Designing a minibinder for an MpsC domain protein

The target is the Na+-translocating membrane potential-generating system MpsC domain-containing protein from Cyanophyceae.

Target sequence: MQDPVPANNNTGQSLERQVLEKALGLPSASFASAEHSSSIEAQTRPIIDELLRTTSAAIMQLYEERLGKPPRLVSCNLISDRLVVWIEDSITPVEKFLFSEGNQEAQRLCSTVDRLMYQRLAALVERHLKVSVITMTADTCYENGCTGLIAKLSMLSST

Starting binder: MSEKFEELLLEIMKALNKAIEEGVDIDALFELFAKLAKEELPPEEAKEFEKIIKKFRKKFEENQ

The predicted pose of the binder on its target:
């Protein structure tokens, strides 16, 4: 007799699977009975990759909408319960100008803008992947014009 | 820093990035944001935002 996944036992279920279930509107139990988890992951991996690709596109749009210029490239990778985001050419012309002056106050303004964008990145991830961002580490390298972000995710509390 | 201050900061950054590419009248842009800051923000935040605008304006004039 196969039981559905017990309510208080999270054995064998990954964040990737939970994100997929939420995005597709599938009941959690639909994956719990599969003895062939590797076969299910092979069937769902292209869907997860597409979701990550659309998340990358949404991040590009966020930079265009909020700062007026999209980055050159955004890539997202989901590793276990962590989303890794890499953004190339994330630094806008005004930020490059402010940073190159070497003025501490101008650099502080750049850091403030970066922090505001990190907050919006976290909110975007939560809405797009239907998850909660538990912790987030982000940094921007002005010499290379890149931004890296690692976010630990969990499923949203269901109602 | 209030949410309205943060939104105005991002909006002026966006406007400046667009102005660099398109050659929009930067003085009119700074005057608009100074007015918005006075209307949208508490007085102490509006003063802080105006200091930011003055720094942007000075830097843009020095690097023409």
């Amino acid at each position: 007799m196969q039981d559905p996944v017990p309510a208080n036992n999270n054995t064998g279920q990954s964040l990737e699977r939970q994100v997929l279930e939420k995005a597709l509107g599938l009941p959690s139990a639909s994956f719990a009975s599969a003895e062939h988890s590797s076969s299910i992951e092979a069937q769902t991996r292209p869907i997860i990759d597409e979701l990550l690709r659309t998340t990358s596109a949404a991040i590009m749009q966020l930079y265009e909408e909020r700062l007026g210029k999209p980055p050159r490239l955004v890539s997202c990778n989901l590793i276990s319960d962590r989303l890794v985001v890499w953004i190339e050419d994330s630094i806008t012309p005004v930020e490059k100008f402010l940073f190159s002056e070497g003025n501490q106050e101008a650099q502080r303004l750049c850091s403030t803008v970066d922090r505001l964008m990190y907050q919006r990145l976290a909110a975007l991830v939560e809405r797009h992947l239907k998850v909660s961002v538990i912790t987030m580490t982000a940094d921007t390298c002005y010499e290379n014009g890149c931004t890296g972000l690692i976010a630990k995710l969990s499923m949203l509390s269901s109602t | 820093m209030s949410e309205k201050f943060e939104e105005l900061l991002l909006e002026i950054m966006k406007a400046l990035n667009k102005a660099i590419e398109e050659g929009v009248d930067i003085d009119a842009l700074f005057e608009l944001f100074a007015k918005l800051a006075k209307e949208e923000l508490p007085p102490e935040e509006a003063k802080e935002f105006e200091k930011i605008i003055k720094k942007f304006r000075k830097k843009f004039e020095e690097n023409q």

Every structure and binding effect described here is computed, and none has been measured.

1. We begin with F60→L in the binder's third helix, where the phenylalanine grazes target F97. The candidate is predicted to bind more weakly, so the starting design remains our template, the best design so far. No reliable binding pose emerges, and so slight an original contact does little to explain why.

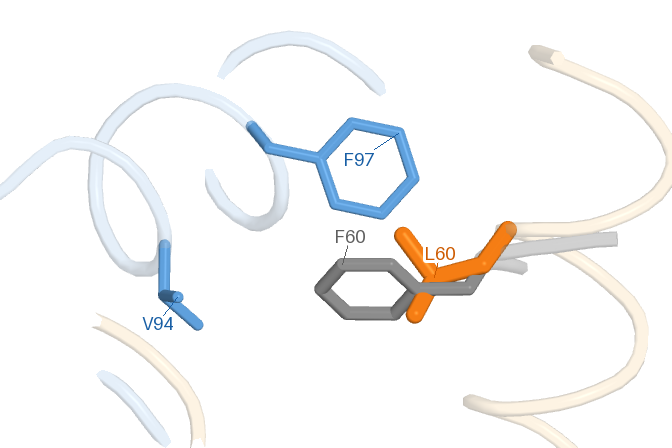
F60→L laid onto the template's pose near target V94 and F97, with the old side chain gray, the new one orange and target residues blue. Each close-up shows one of several predicted models, with close polar atoms joined by dashes; only those that persist from model to model count as bonds in the text.

2. Next is F56→V in the same helix, where the ring rests against target L98 and L109. Predicted affinity increases, and this becomes the template. Valine only brushes those leucines, but binder E6 gains a salt bridge to target R120, and binder K59 trades its salt bridge with target E101 for a backbone hydrogen bond. Perhaps removing bulk lets the helices settle differently.

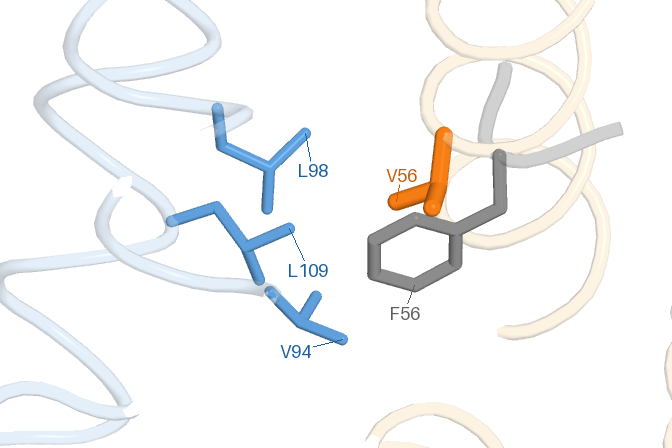
F56→V beside target V94, L98 and L109.

3. E7→T takes us to the binder's first helix, where the glutamate forms salt bridges with target R66 and R120. This candidate underperforms in silico, and we keep the template. Threonine makes no lasting contact, probably being too short, as well as uncharged, to engage the arginines.

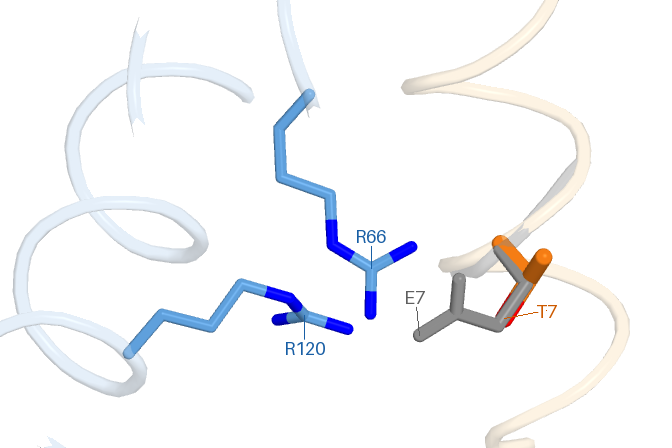
E7→T with target R66 and R120.

4. Next door, E6→I replaces a glutamate that lies against target L116 and pairs with R120. Predicted affinity decreases sharply, and the mutation is dropped. The binder can no longer be placed with confidence. Isoleucine might suit a neighboring leucine, but it offers the arginine no polar partner.

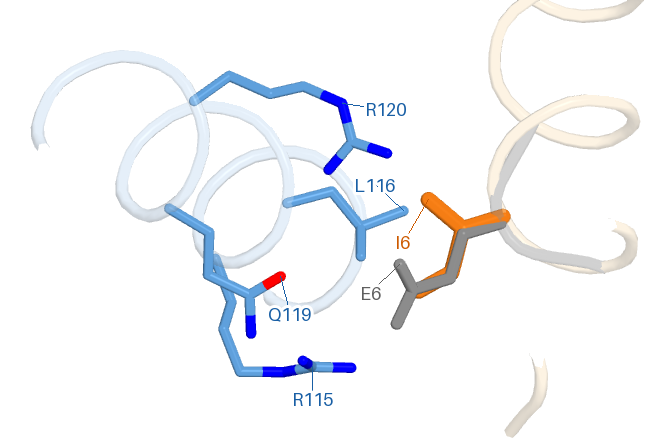
E6→I laid onto the template's pose near target R115, L116, Q119 and R120.

5. E6→Q changes that same glutamate, with its contacts to target L116 and R120. The candidate is predicted to bind more tightly and takes over as template. Glutamine stays against L116 and hydrogen-bonds to R120. Taken with the isoleucine result, this suggests that the site needs a long side chain with a polar tip, though not necessarily a charge.

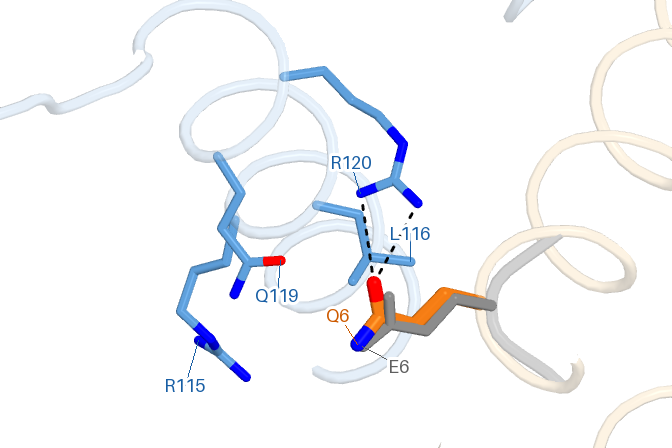
E6→Q among target R115, L116, Q119 and R120.

6. Farther along the first helix, K18→L alters a lysine that touches G68 in a target loop. Predicted affinity is essentially unchanged, so the template stands. Leucine makes the same contact, and glycine, lacking a side chain, presumably offers it little more to bury.

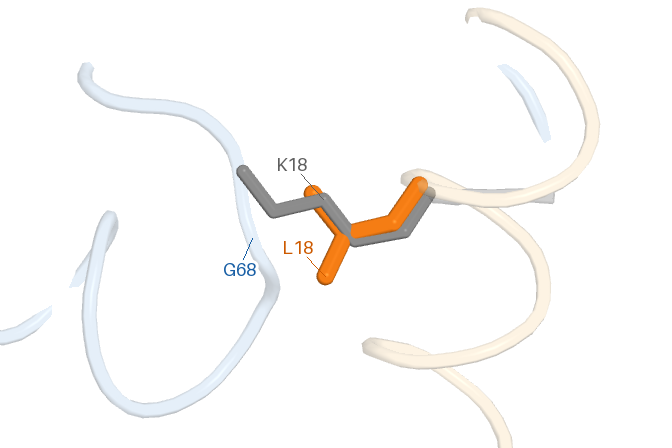
K18→L next to target G68.

7. Now consider L16→M, also in the first helix, where leucine sits against target V94. The mutation is predicted to destabilize the complex, and we leave it behind. Methionine still reaches V94, so the contacts give no clear explanation, although its greater flexibility may carry a cost.

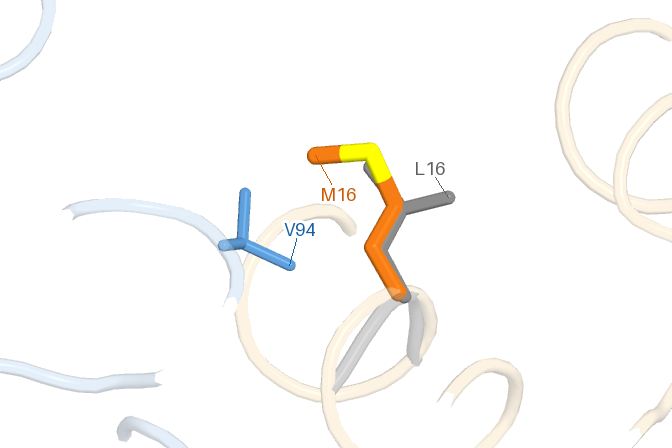
L16→M beside target V94.

8. Back in the third helix, K59→M replaces a lysine lying along target F97, E101 and N103. This one outperforms the template in silico and replaces it. Methionine keeps F97 and E101, lets go of N103, and reaches L98 and A106. An uncharged, flexible chain seems a better match for this largely hydrophobic patch.

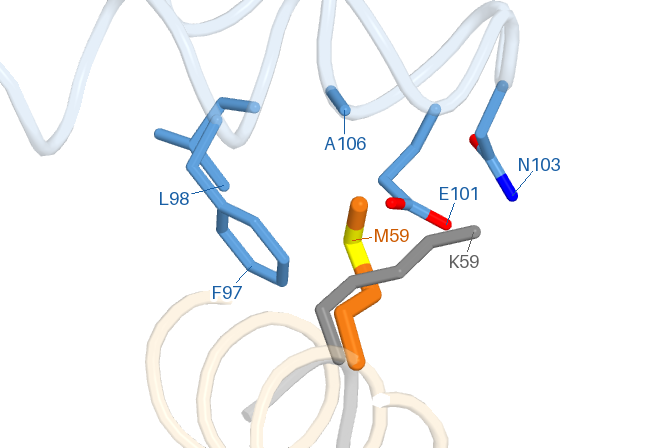
K59→M among target F97, L98, E101, N103 and A106.

9. K18→F revisits the binder lysine beside target G68. The candidate is predicted to bind more weakly, and lysine stays. The ring finds no stable contact with the target. Since leucine was tolerated, the trouble is more likely rigid bulk than lost charge.

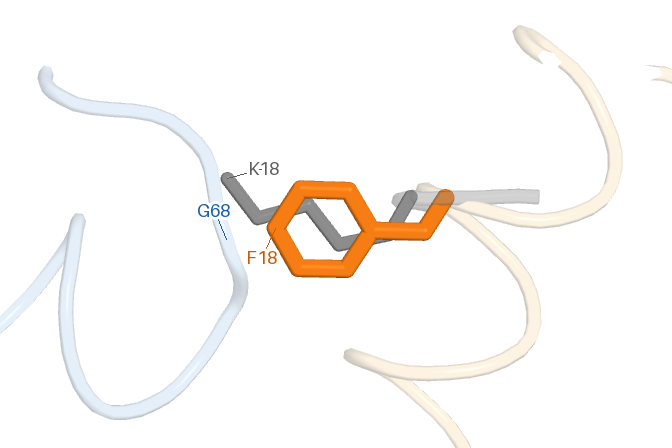
K18→F near target G68.

10. With F60→E we return to the third-helix ring, which in this template contacts target V94 and F97. The mutation is predicted to destabilize the complex severely and is discarded. Glutamate touches only F97, binder M59 loses target L98, and binder E62 ends up near the like-charged target E101. A charge probably sits poorly against this nonpolar surface.

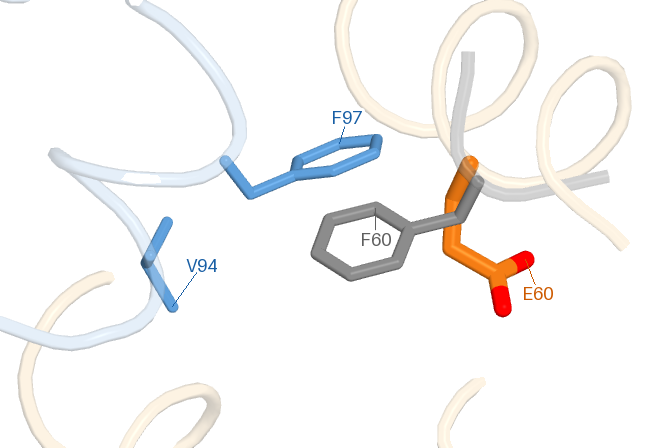
F60→E with target V94 and F97.

11. I20→V shortens a first-helix residue at the fringe of target V94. The candidate performs about equally in silico, and we retain isoleucine. Valine skims V94 in the same way, so the missing methyl group apparently contributes little.

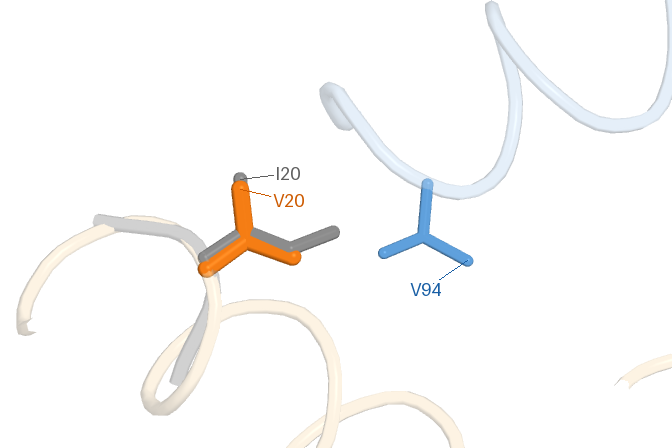
I20→V near target V94.

12. M59→F changes the binder methionine that spans target F97, L98, E101 and A106. Predicted affinity decreases, and methionine is kept. The ring holds L98 and A106 and picks up N103, but gives up F97 and E101, while binder V56 loses L98. Hydrophobicity alone seems insufficient: a chain that can bend may follow this surface better.

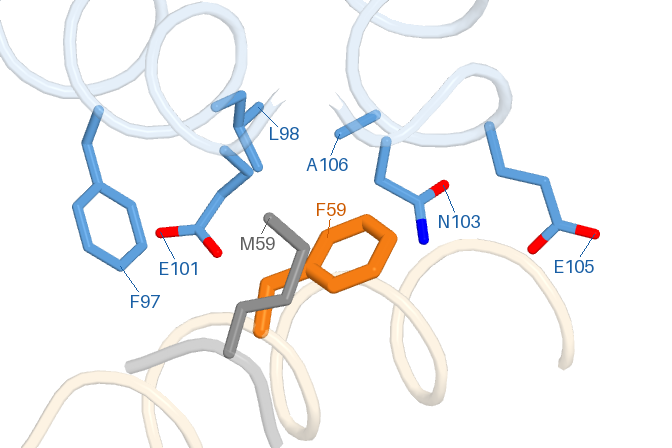
M59→F among target F97, L98, E101, N103, E105 and A106.

13. E3→D + L9→M makes two mutations in the first helix, where the glutamate pairs with target R120 and the leucine nestles against target L109 and V113. The candidate is predicted to bind much more weakly, and neither is kept. Aspartate loses hold of the target, and methionine exchanges V113 for T112. Hydrogen bonds from binder Q6 to target R120 and from binder N17 to the target L67 backbone also disappear. The helix may have shifted, but we cannot assign that to either mutation alone.

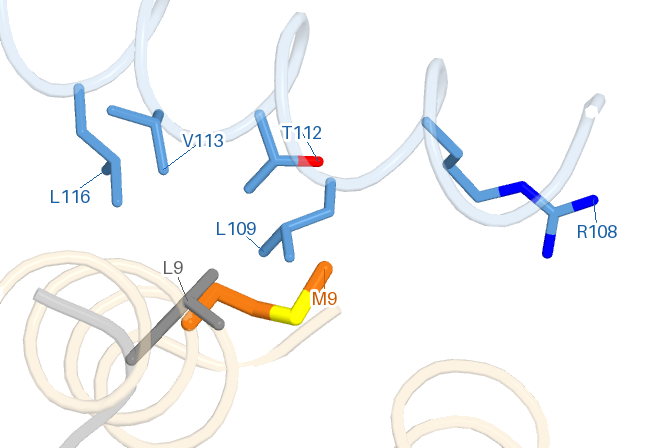
L9→M, one of the paired mutations, with target R108, L109, T112, V113 and L116.

14. In the third helix, K55→F replaces a lysine that leans on target E105 and forms a salt bridge with it. The mutation is predicted to stabilize the complex, giving us a new template. The ring lies across N103, E105 and A106. That broader coverage plausibly outweighs an exposed salt bridge, whose value water tends to reduce.

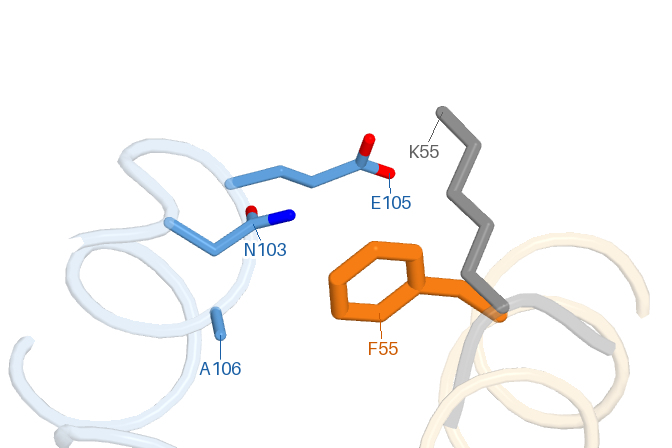
K55→F with target N103, E105 and A106.

15. F60→H again changes the binder ring next to target F97. Predicted affinity holds about level, and the template keeps phenylalanine. Histidine preserves the contact, while binder N17 and I20 now reach target P93. Since leucine and glutamate both lost ground in earlier templates, a flat aromatic ring may be what matters here.

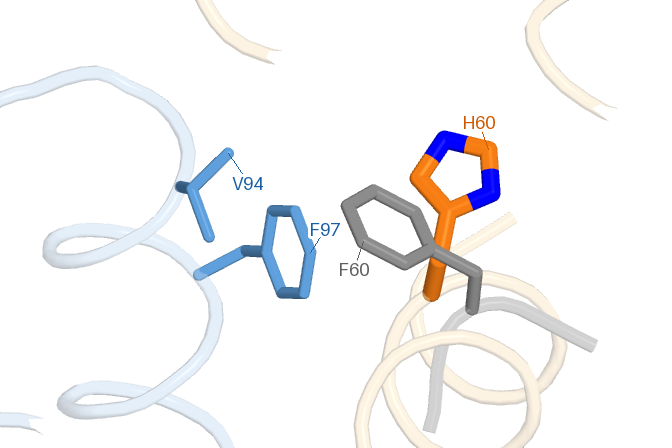
F60→H beside target V94 and F97.

16. E61→K reverses the charge of a third-helix residue that has no persistent contact with the target. The modelled complex is about as stable as before, so we stay with the template. Lysine also stays clear of the target, which likely explains the indifference.

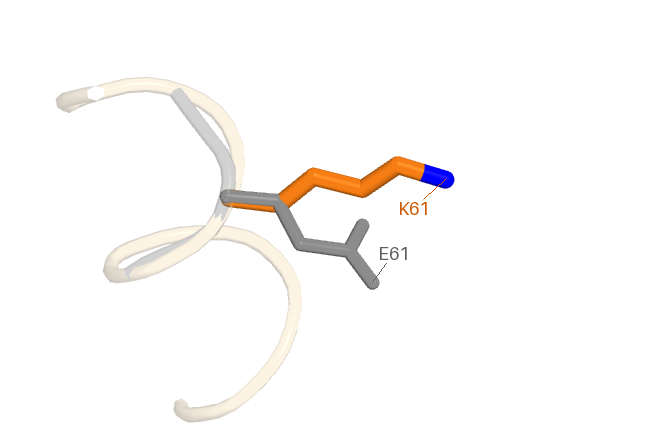
E61→K, with no target residue close enough to be drawn.

17. E21→M + N63→S pairs a first-helix glutamate that makes no regular target contact with a third-helix asparagine that touches target F97. Together they outperform the template in silico, and both are carried forward. Methionine reaches target K69 and P93, while serine maintains the F97 contact. The added nonpolar packing is a plausible cause, but neither mutation is tested alone.

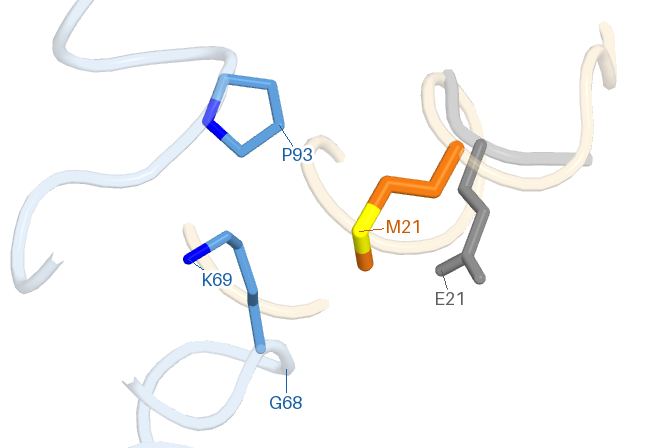
E21→M, one of the paired mutations, with target G68, K69 and P93.

18. K18→R keeps the positive charge at the binder position beside target G68. Predicted binding is much the same, and the template is unchanged. Arginine only glances off target E64 and G68, and binder E3 gains a salt bridge to target R120 without evident benefit. Position 18 appears to accept flexible chains without rewarding them.

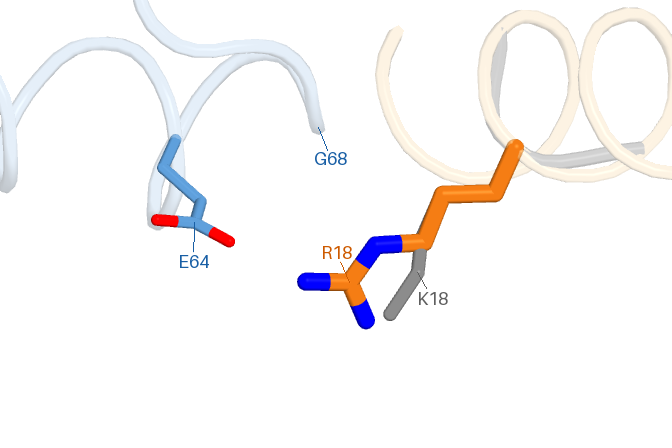
K18→R near target E64 and G68.

19. M1→I alters the loop at the binder's N-terminus, where methionine touches target L116. Predicted affinity hardly moves, and methionine remains. Isoleucine makes no sustained contact, suggesting that this loose end adds little.

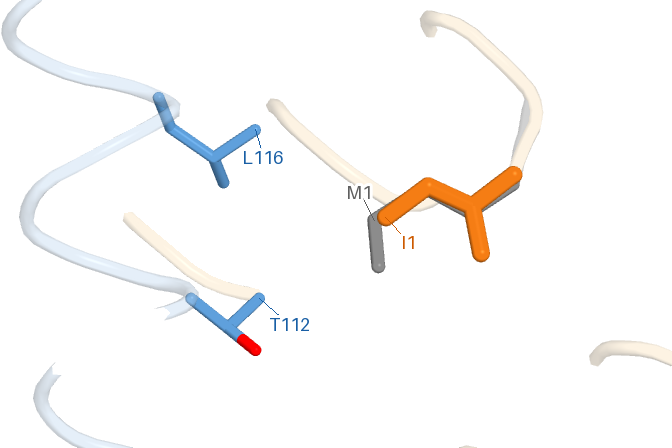
M1→I near target T112 and L116.

The best design overall is candidate 17, which carries E6→Q + E21→M + K55→F + F56→V + K59→M + N63→S. It is predicted to bind far more tightly than the starting design, with a confidently modelled interface.

Final binder: MSEKFQELLLEIMKALNKAIMEGVDIDALFELFAKLAKEELPPEEAKEFEKIIKFVRKMFEESQ

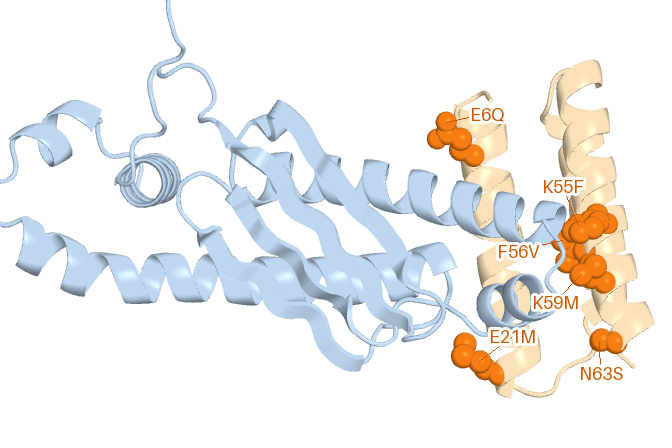
The final complex, with the target pale blue, the binder pale orange and side chains that differ from the start shown as orange spheres.

So what does this target want? Along the binder's first helix, the predictions favor polar partners for the target's arginines: glutamate at 7 for R66 and R120, and glutamine at 6 for R120. Binder L9, L10 and M13 cover the hydrophobic surface formed by target V94, L109, V113, L116 and M117. Binder K14 hydrogen-bonds to the target E65 backbone, and N17 to target T92 and the backbones of L67 and V94, although L10, M13, K14 and N17 are never varied.

Along the third helix, the predictions favor nonpolar side chains of the appropriate shape: phenylalanine at 55 over target N103, E105 and A106, the smaller valine at 56, flexible methionine at 59 against target F97, L98 and E101, and an aromatic ring at 60 beside F97. Methionine at 21 and serine at 63 are favored as a pair, while positions 1, 20 and 61 tolerate the changes tried.

The predictions argue against short or nonpolar replacements facing the arginines at 6 and 7, methionine at 16, phenylalanine at 18 or 59, leucine or glutamate at 60, and aspartate at 3 combined with methionine at 9.